Residue replacements in a minibinder against SecB

The target is the protein export chaperone SecB from Flavobacteriales, possibly a single domain of it: MKSELNFIDFIVPRFLFEKGHYEKSDNPVKIKPKAVISRSKNQFHINMDIELIDNENDFKLKMFCIGIFHFETESEDHLLSFLSLNGPAIVFPYVRSFISSVTALSGFDTITLPTMNLSGFKDELIKGLVDIDNQTES

The starting binder has 72 residues: QKKPLPFTEEEVEELLEEFLEILKNNPDPLSPTEIYEELEEFVEKLFPDGDDDDVKELLNILFFLFYLEYFN

The site spans the target's strands and nearby loops, with hydrophobic I11, P13, V36, F64, I66, I68, V130 and I132 alongside charged R14, K41 and D49. The binder meets it with helices 2 and 3. Both proteins have an F64, and replacements always refer to the binder. Every structure and outcome here comes from computation, and none from measurement.

The first design, Y36->M + F64->W, scores far below the starting binder. Binder Y36 originally rests on target P13, F64 and I66, while binder F64 nestles among target V36, I37, S38, Q43, F44, H45 and I132. The variant has no reliable placement. Losing one ring or enlarging the other could spoil the fit, and the pair does not tell which.

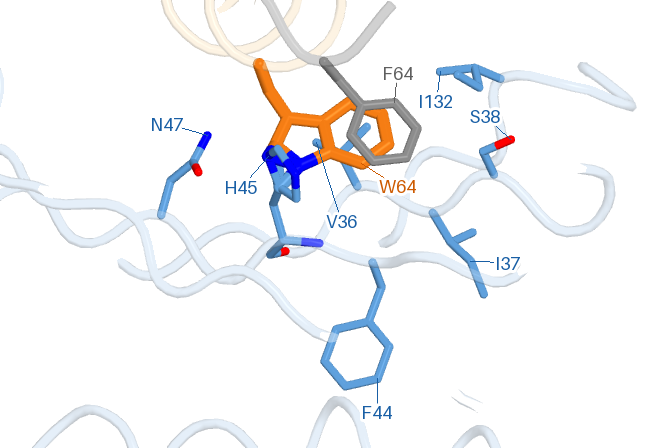
Binder F64->W near target V36, F44, H45 and I132, with the old side chain gray, the new one orange and target residues blue. Throughout, dashed lines are the polar contacts of just the one model drawn; the text goes by what most predictions agree on, which may be fewer bonds.

K56->R + F63->R is predicted to diminish binding sharply. Binder K56 forms a salt bridge with target D49 and touches target F64, and binder F63 lies against target I11, H45 and I66. With both arginines, the binding mode becomes uncertain. A charge in the largely hydrophobic surroundings of position 63 is a plausible cause, though it is not tested alone.

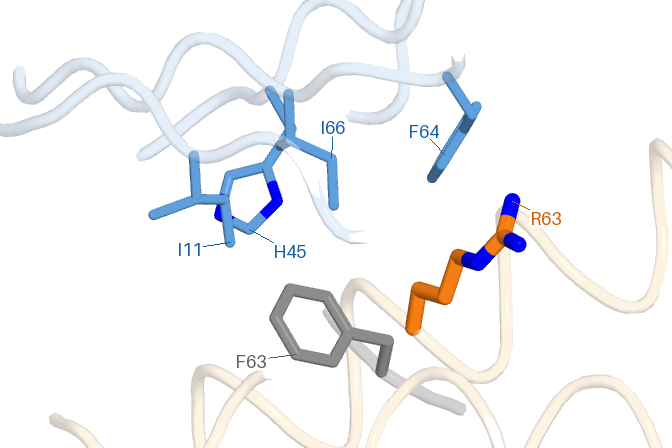
Binder F63->R beside target I11, H45, F64 and I66.

With T33->F + K56->R, the design scores below the starting binder. At binder position 33, contact shifts from target I11 and P13 to V12 and P13. Binder R56 keeps the lysine's partners but sits close to the like charge of target R14, and binder E57 loses target V130. Either repulsion or the bulkier residue at 33 could account for the decline.

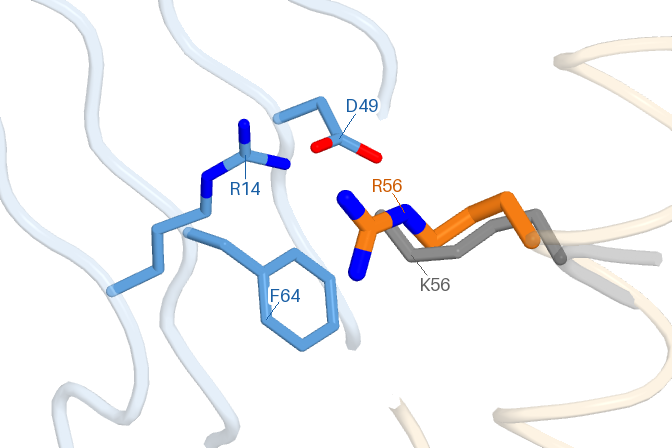
Binder K56->R with target R14, D49 and F64.

Y36->R alone scores far below the starting binder. The tyrosine's contacts with target P13, F64 and I66 give way to a complex that cannot be modelled with confidence. A flexible, charged chain is probably a poor substitute for a broad ring on this nonpolar patch.

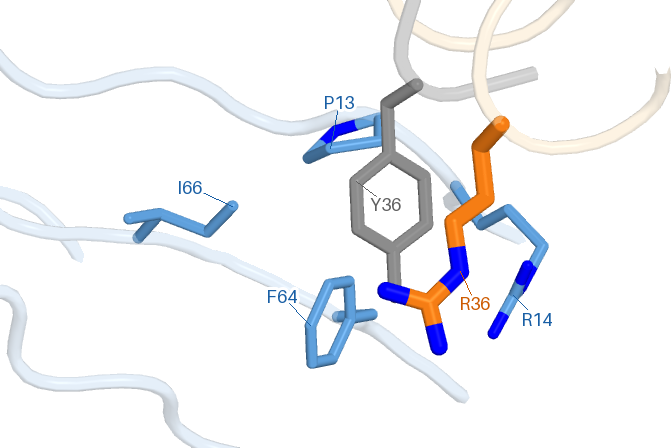
Binder Y36->R near target P13, R14, F64 and I66.

E9->R + V12->K is predicted to boost binding and becomes the running best. Neither original residue, both in helix 1, has a lasting contact with the target. Now binder R9 lies along target I132 and forms a salt bridge with D133, while binder K12 hydrogen-bonds to target Q135. The long, positive side chains seem to bring another helix into the interface, though their shares of the gain are unresolved.

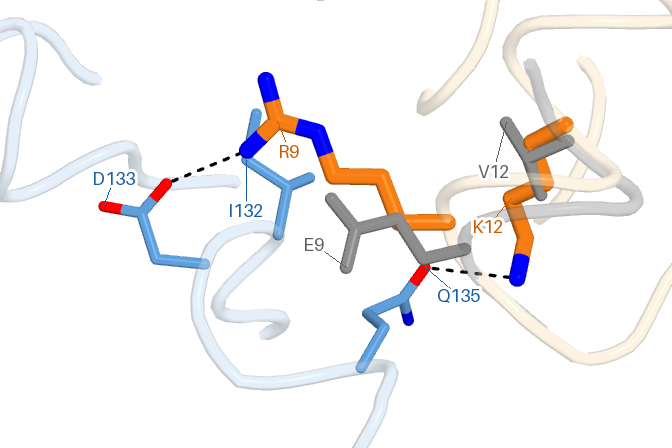
Binder E9->R + V12->K with target I132, D133 and Q135.

Adding L68->D gives a design that scores below the running best. The leucine, in helix 3, leans on target K41 and Q43. Aspartate makes a salt bridge with K41 but leaves Q43, while binder R9 loses its bridge to target D133 and binder L65 loses target I132. The new ion pair apparently does not repay the lost packing.

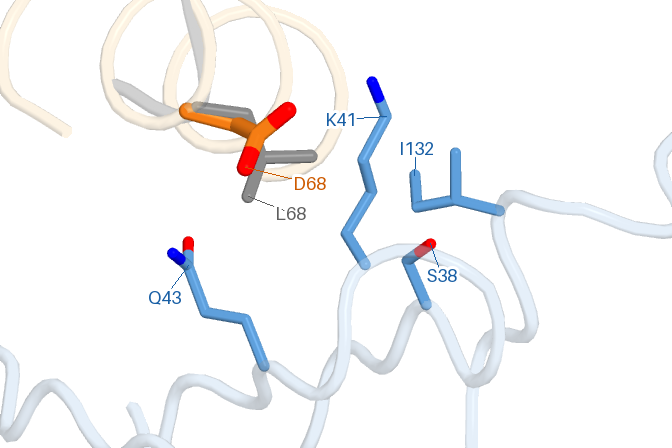
Binder L68->D among target S38, K41, Q43 and I132.

F7->M + L68->D is predicted to diminish binding. In the binder's opening loop, F7 only grazes target Q135 and S138, whereas M7 rests on target E137. Binder D68 keeps both of the leucine's partners, adding a salt bridge to target K41 and a hydrogen bond to Q43, and binder Y67 gains a hydrogen bond to target D9. These contacts do not explain the decline, although stripping water from aspartate may cost more than its bonds return.

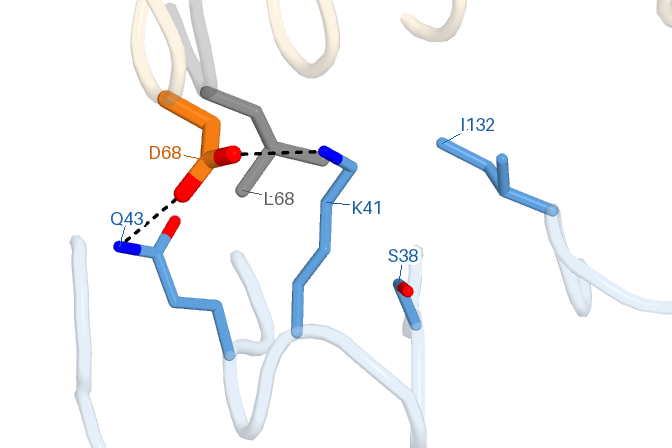
Binder L68->D, from the paired design, near target S38, K41, Q43 and I132.

F7->M by itself scores above the running best and takes its place, joining R9 and K12. Methionine settles against target S138, which phenylalanine only brushed, perhaps because a flexible chain adapts better to the target's tail. This result points to D68 as the liability in the previous pair.

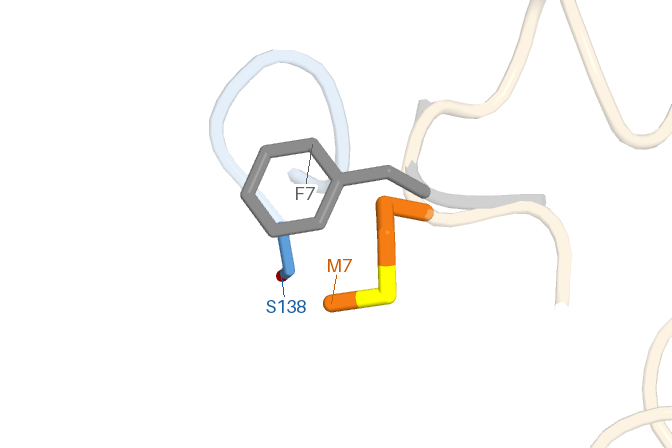
Binder F7->M beside target S138.

R9->L is predicted to diminish binding. In the running best, the arginine lies against target I132, hydrogen-bonds to its backbone and pairs with target D133. Leucine can make neither polar interaction and only skims target I132 and Q135, which may explain the loss in this setting.

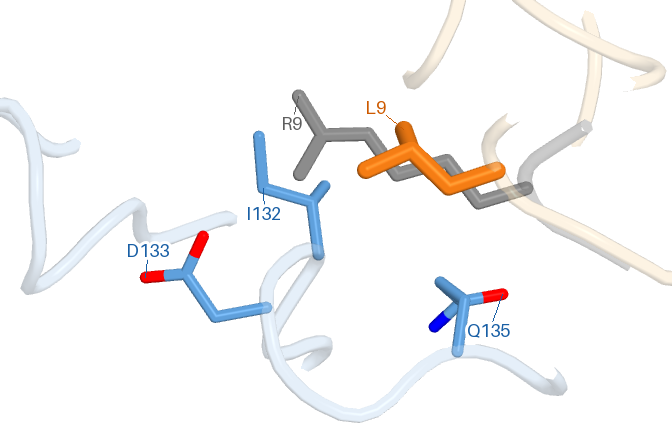
Binder R9->L with target I132, D133 and Q135.

The design with L65->R + L68->G falls far below the running best. Binder L65 normally covers target I132, and binder L68 meets target K41 and Q43. Without them, no dependable arrangement emerges. Arginine puts a charge by a hydrophobic partner, and glycine removes a side chain and tends to loosen helices, so either could contribute.

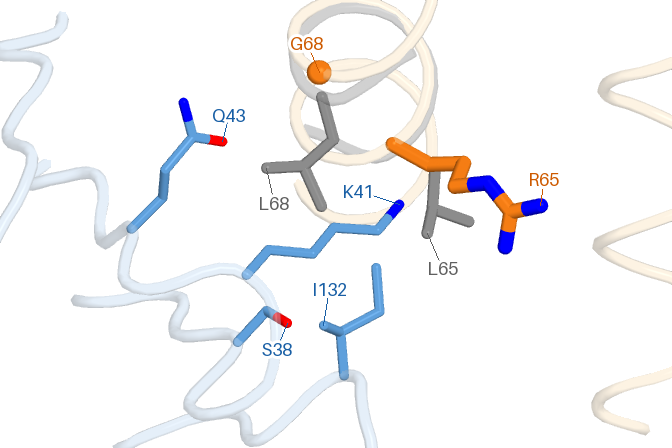
Binder L65->R + L68->G near target S38, K41, Q43 and I132.

For R9->K + F64->T, predicted binding is greatly diminished. The model cannot place this binder reliably, so it is unclear whether lysine retains the arginine's links to target I132 and D133. Threonine seems too small to fill the space binder F64 occupies between target V36, H45 and I132, but its effect is not separated from that of lysine.

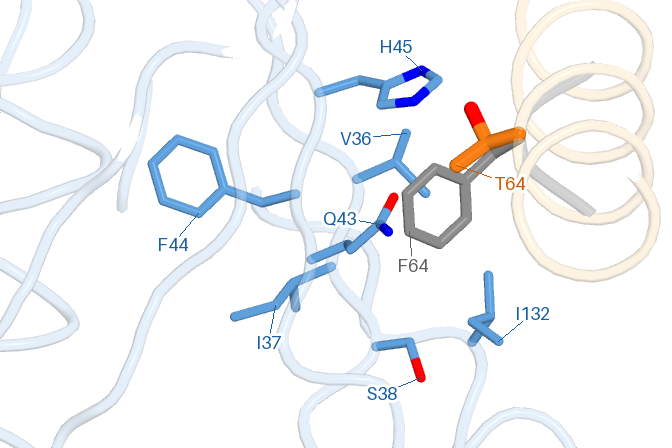
Binder F64->T, laid onto the earlier design's pose, among target V36, F44, H45 and I132.

Y36->M, now on its own, scores far below the running best. Methionine still meets target P13 and F64 but misses I66. Binder N60 gains a hydrogen bond to target N47, yet binder K56 leaves target F64, binder E57 loses a salt bridge to target K34, and binder N72 loses its hydrogen bond to target Q43. Together with the arginine result, this suggests that the ring's shape matters and hydrophobicity alone is insufficient.

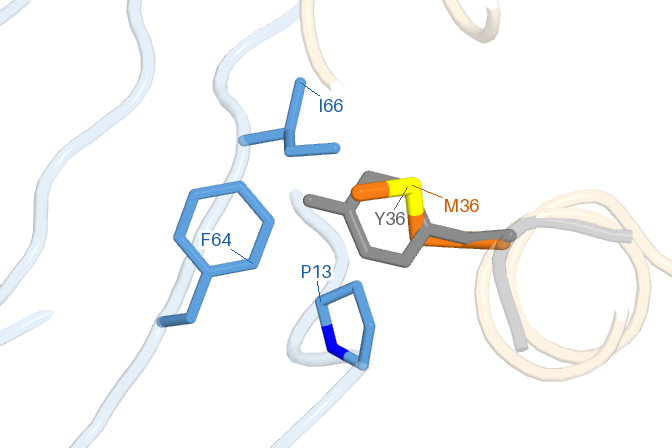
Binder Y36->M against target P13, F64 and I66.

T33->A + E37->Q scores above the running best, and both replacements carry forward. In helix 2, alanine only grazes target I11 and P13, where threonine rested on P13. Binder E37 hardly reaches that proline, but Q37 hydrogen-bonds to its backbone. An amide can donate a bond to a backbone carbonyl, which a charged glutamate cannot. That may outweigh the loss of the bond from binder K12 to target Q135, although the smaller residue at 33 could also help.

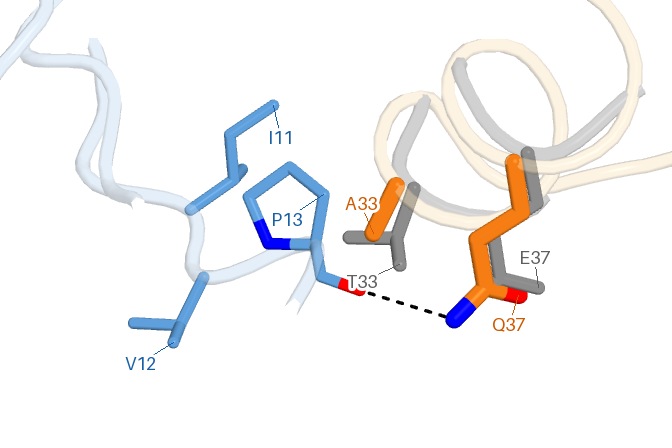
Binder T33->A + E37->Q beside target I11, V12 and P13.

A large drop in predicted binding follows F64->Y + Y67->I. Binder F64 fills the space around target V36, F44 and H45, and binder Y67 lies on target H45 and I68. The variant yields no trustworthy complex. The added hydroxyl may not fit at 64, or isoleucine may cover too little at 67.

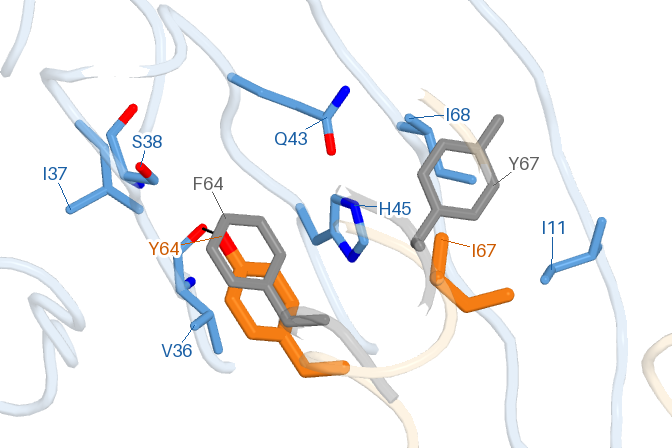
Binder F64->Y + Y67->I near target V36, Q43, H45 and I68.

M7->V scores level with the running best, so methionine stays. By now binder M7 only brushes target S138, and valine makes similarly faint contact with target Q135 and T136. The earlier gain at this position may therefore owe more to removing phenylalanine than to a specific methionine contact.

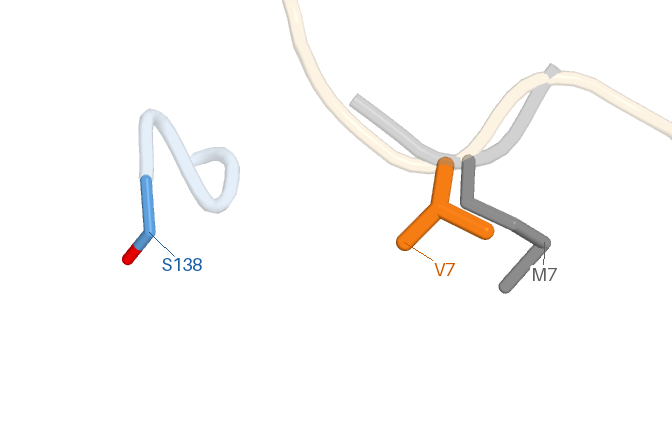
Binder M7->V near target S138.

R9->L, repeated on the current running best, leaves predicted binding about unchanged and is not kept. Leucine again gives up the arginine's bonds to target I132 and D133, merely skimming I132 and Q135. This time binder K12 regains its hydrogen bond to target Q135, which may compensate. The value of R9 appears to depend on the rest of the binder.

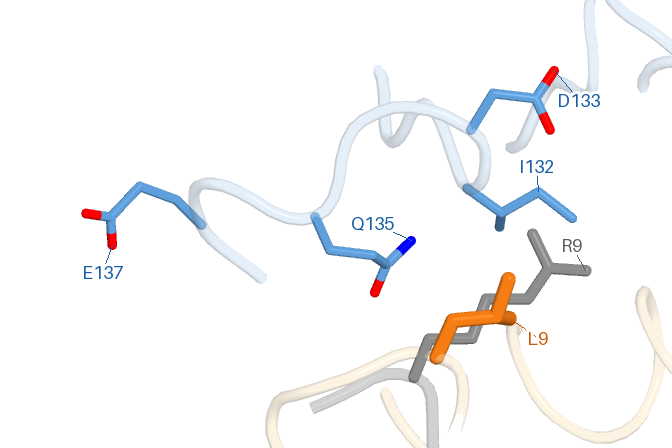
Binder R9->L with target I132, D133, Q135 and E137.

K12->Y + K56->F is predicted to diminish binding greatly. Binder Y12 rests on target Q135, where the lysine now has no stable contact. Binder F56 still touches target F64 but cannot form the salt bridge to D49. Binder Q37 also loses its bond to target P13, and binder N60 shifts from target N47 to F64. The missing ion pair is a likely contributor, though Y12 cannot be excluded.

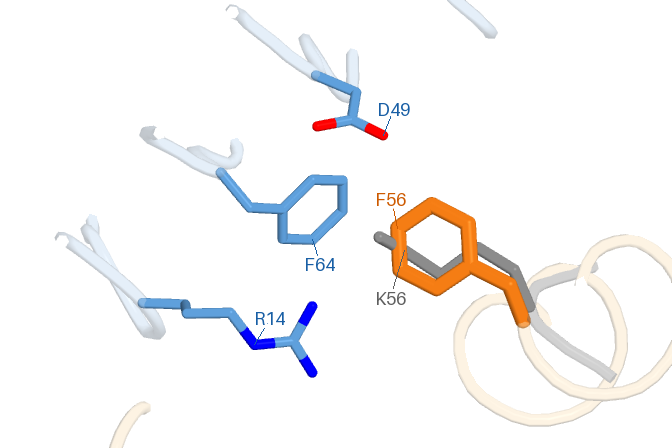
Binder K56->F with target R14, D49 and F64.

With L20->V, the design scores about the same as the running best, which keeps leucine. Neither side chain in helix 1 makes sustained contact with the target, consistent with the neutral result. Binder N60 loses its contact with target N47 at no evident cost.

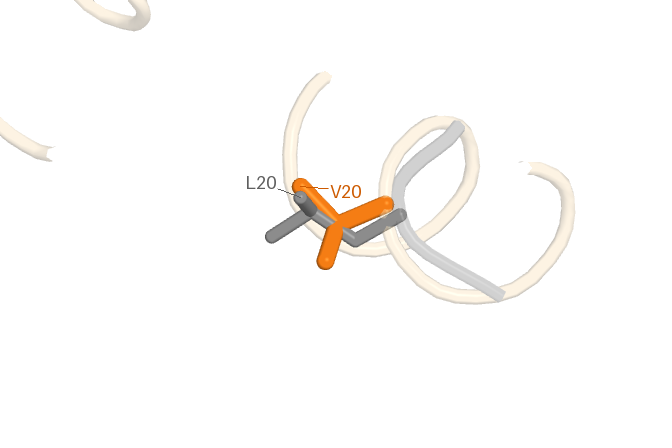
Binder L20->V, with no target residue close enough to be drawn.

K2->I + N60->D makes little difference to predicted binding, and neither is retained. Binder position 2 has no regular target partner before or after. Binder N60 rests against target N47, while D60 hydrogen-bonds to it, suggesting that either small polar residue suits this spot.

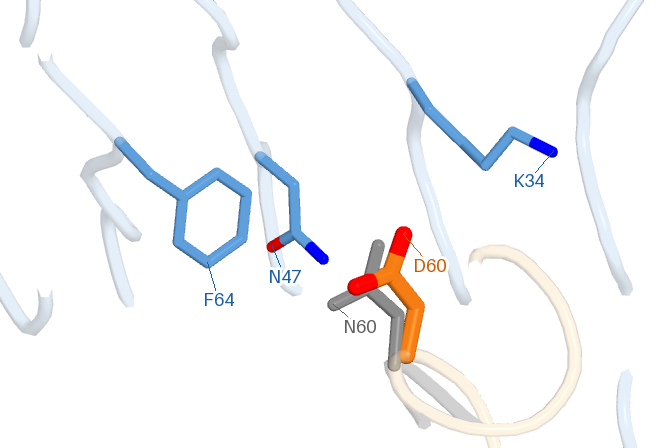
Binder N60->D near target K34, N47 and F64.

The best design overall carries F7->M + E9->R + V12->K + T33->A + E37->Q. It scores far above the starting binder and has a confidently modelled interface: QKKPLPMTREEKEELLEEFLEILKNNPDPLSPAEIYQELEEFVEKLFPDGDDDDVKELLNILFFLFYLEYFN

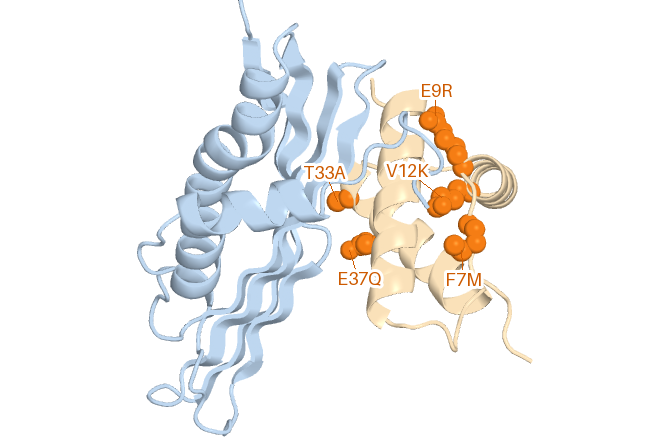
The final complex, with the target pale blue, the binder pale orange and the side chains that differ from the start as orange spheres.

The predictions favor a binder that keeps an aromatic and hydrophobic center. The clearest case is binder Y36, whose ring covers target P13, F64 and I66 and is poorly replaced by methionine or arginine. In helix 3, they favor retaining F63 against target I11 and I66, F64 among target V36, H45 and I132, L65 on target I132, and Y67 on target H45 and I68, though these were changed only in pairs. Leucine is preferred to aspartate at binder position 68, even beside target K41.

Around that center, the predictions favor well-matched polar side chains: binder K56 for target D49, a donor such as Q37 for the backbone of target P13 (introduced with a small A33), and R9 for target I132 and D133 (introduced with K12, and not always needed). Methionine or valine suits binder position 7, while positions 2, 20 and 60 tolerate the replacements tried. The changes to avoid are those that remove or resize the central rings, put charge into the hydrophobic contacts, or bring a positive group close to target R14.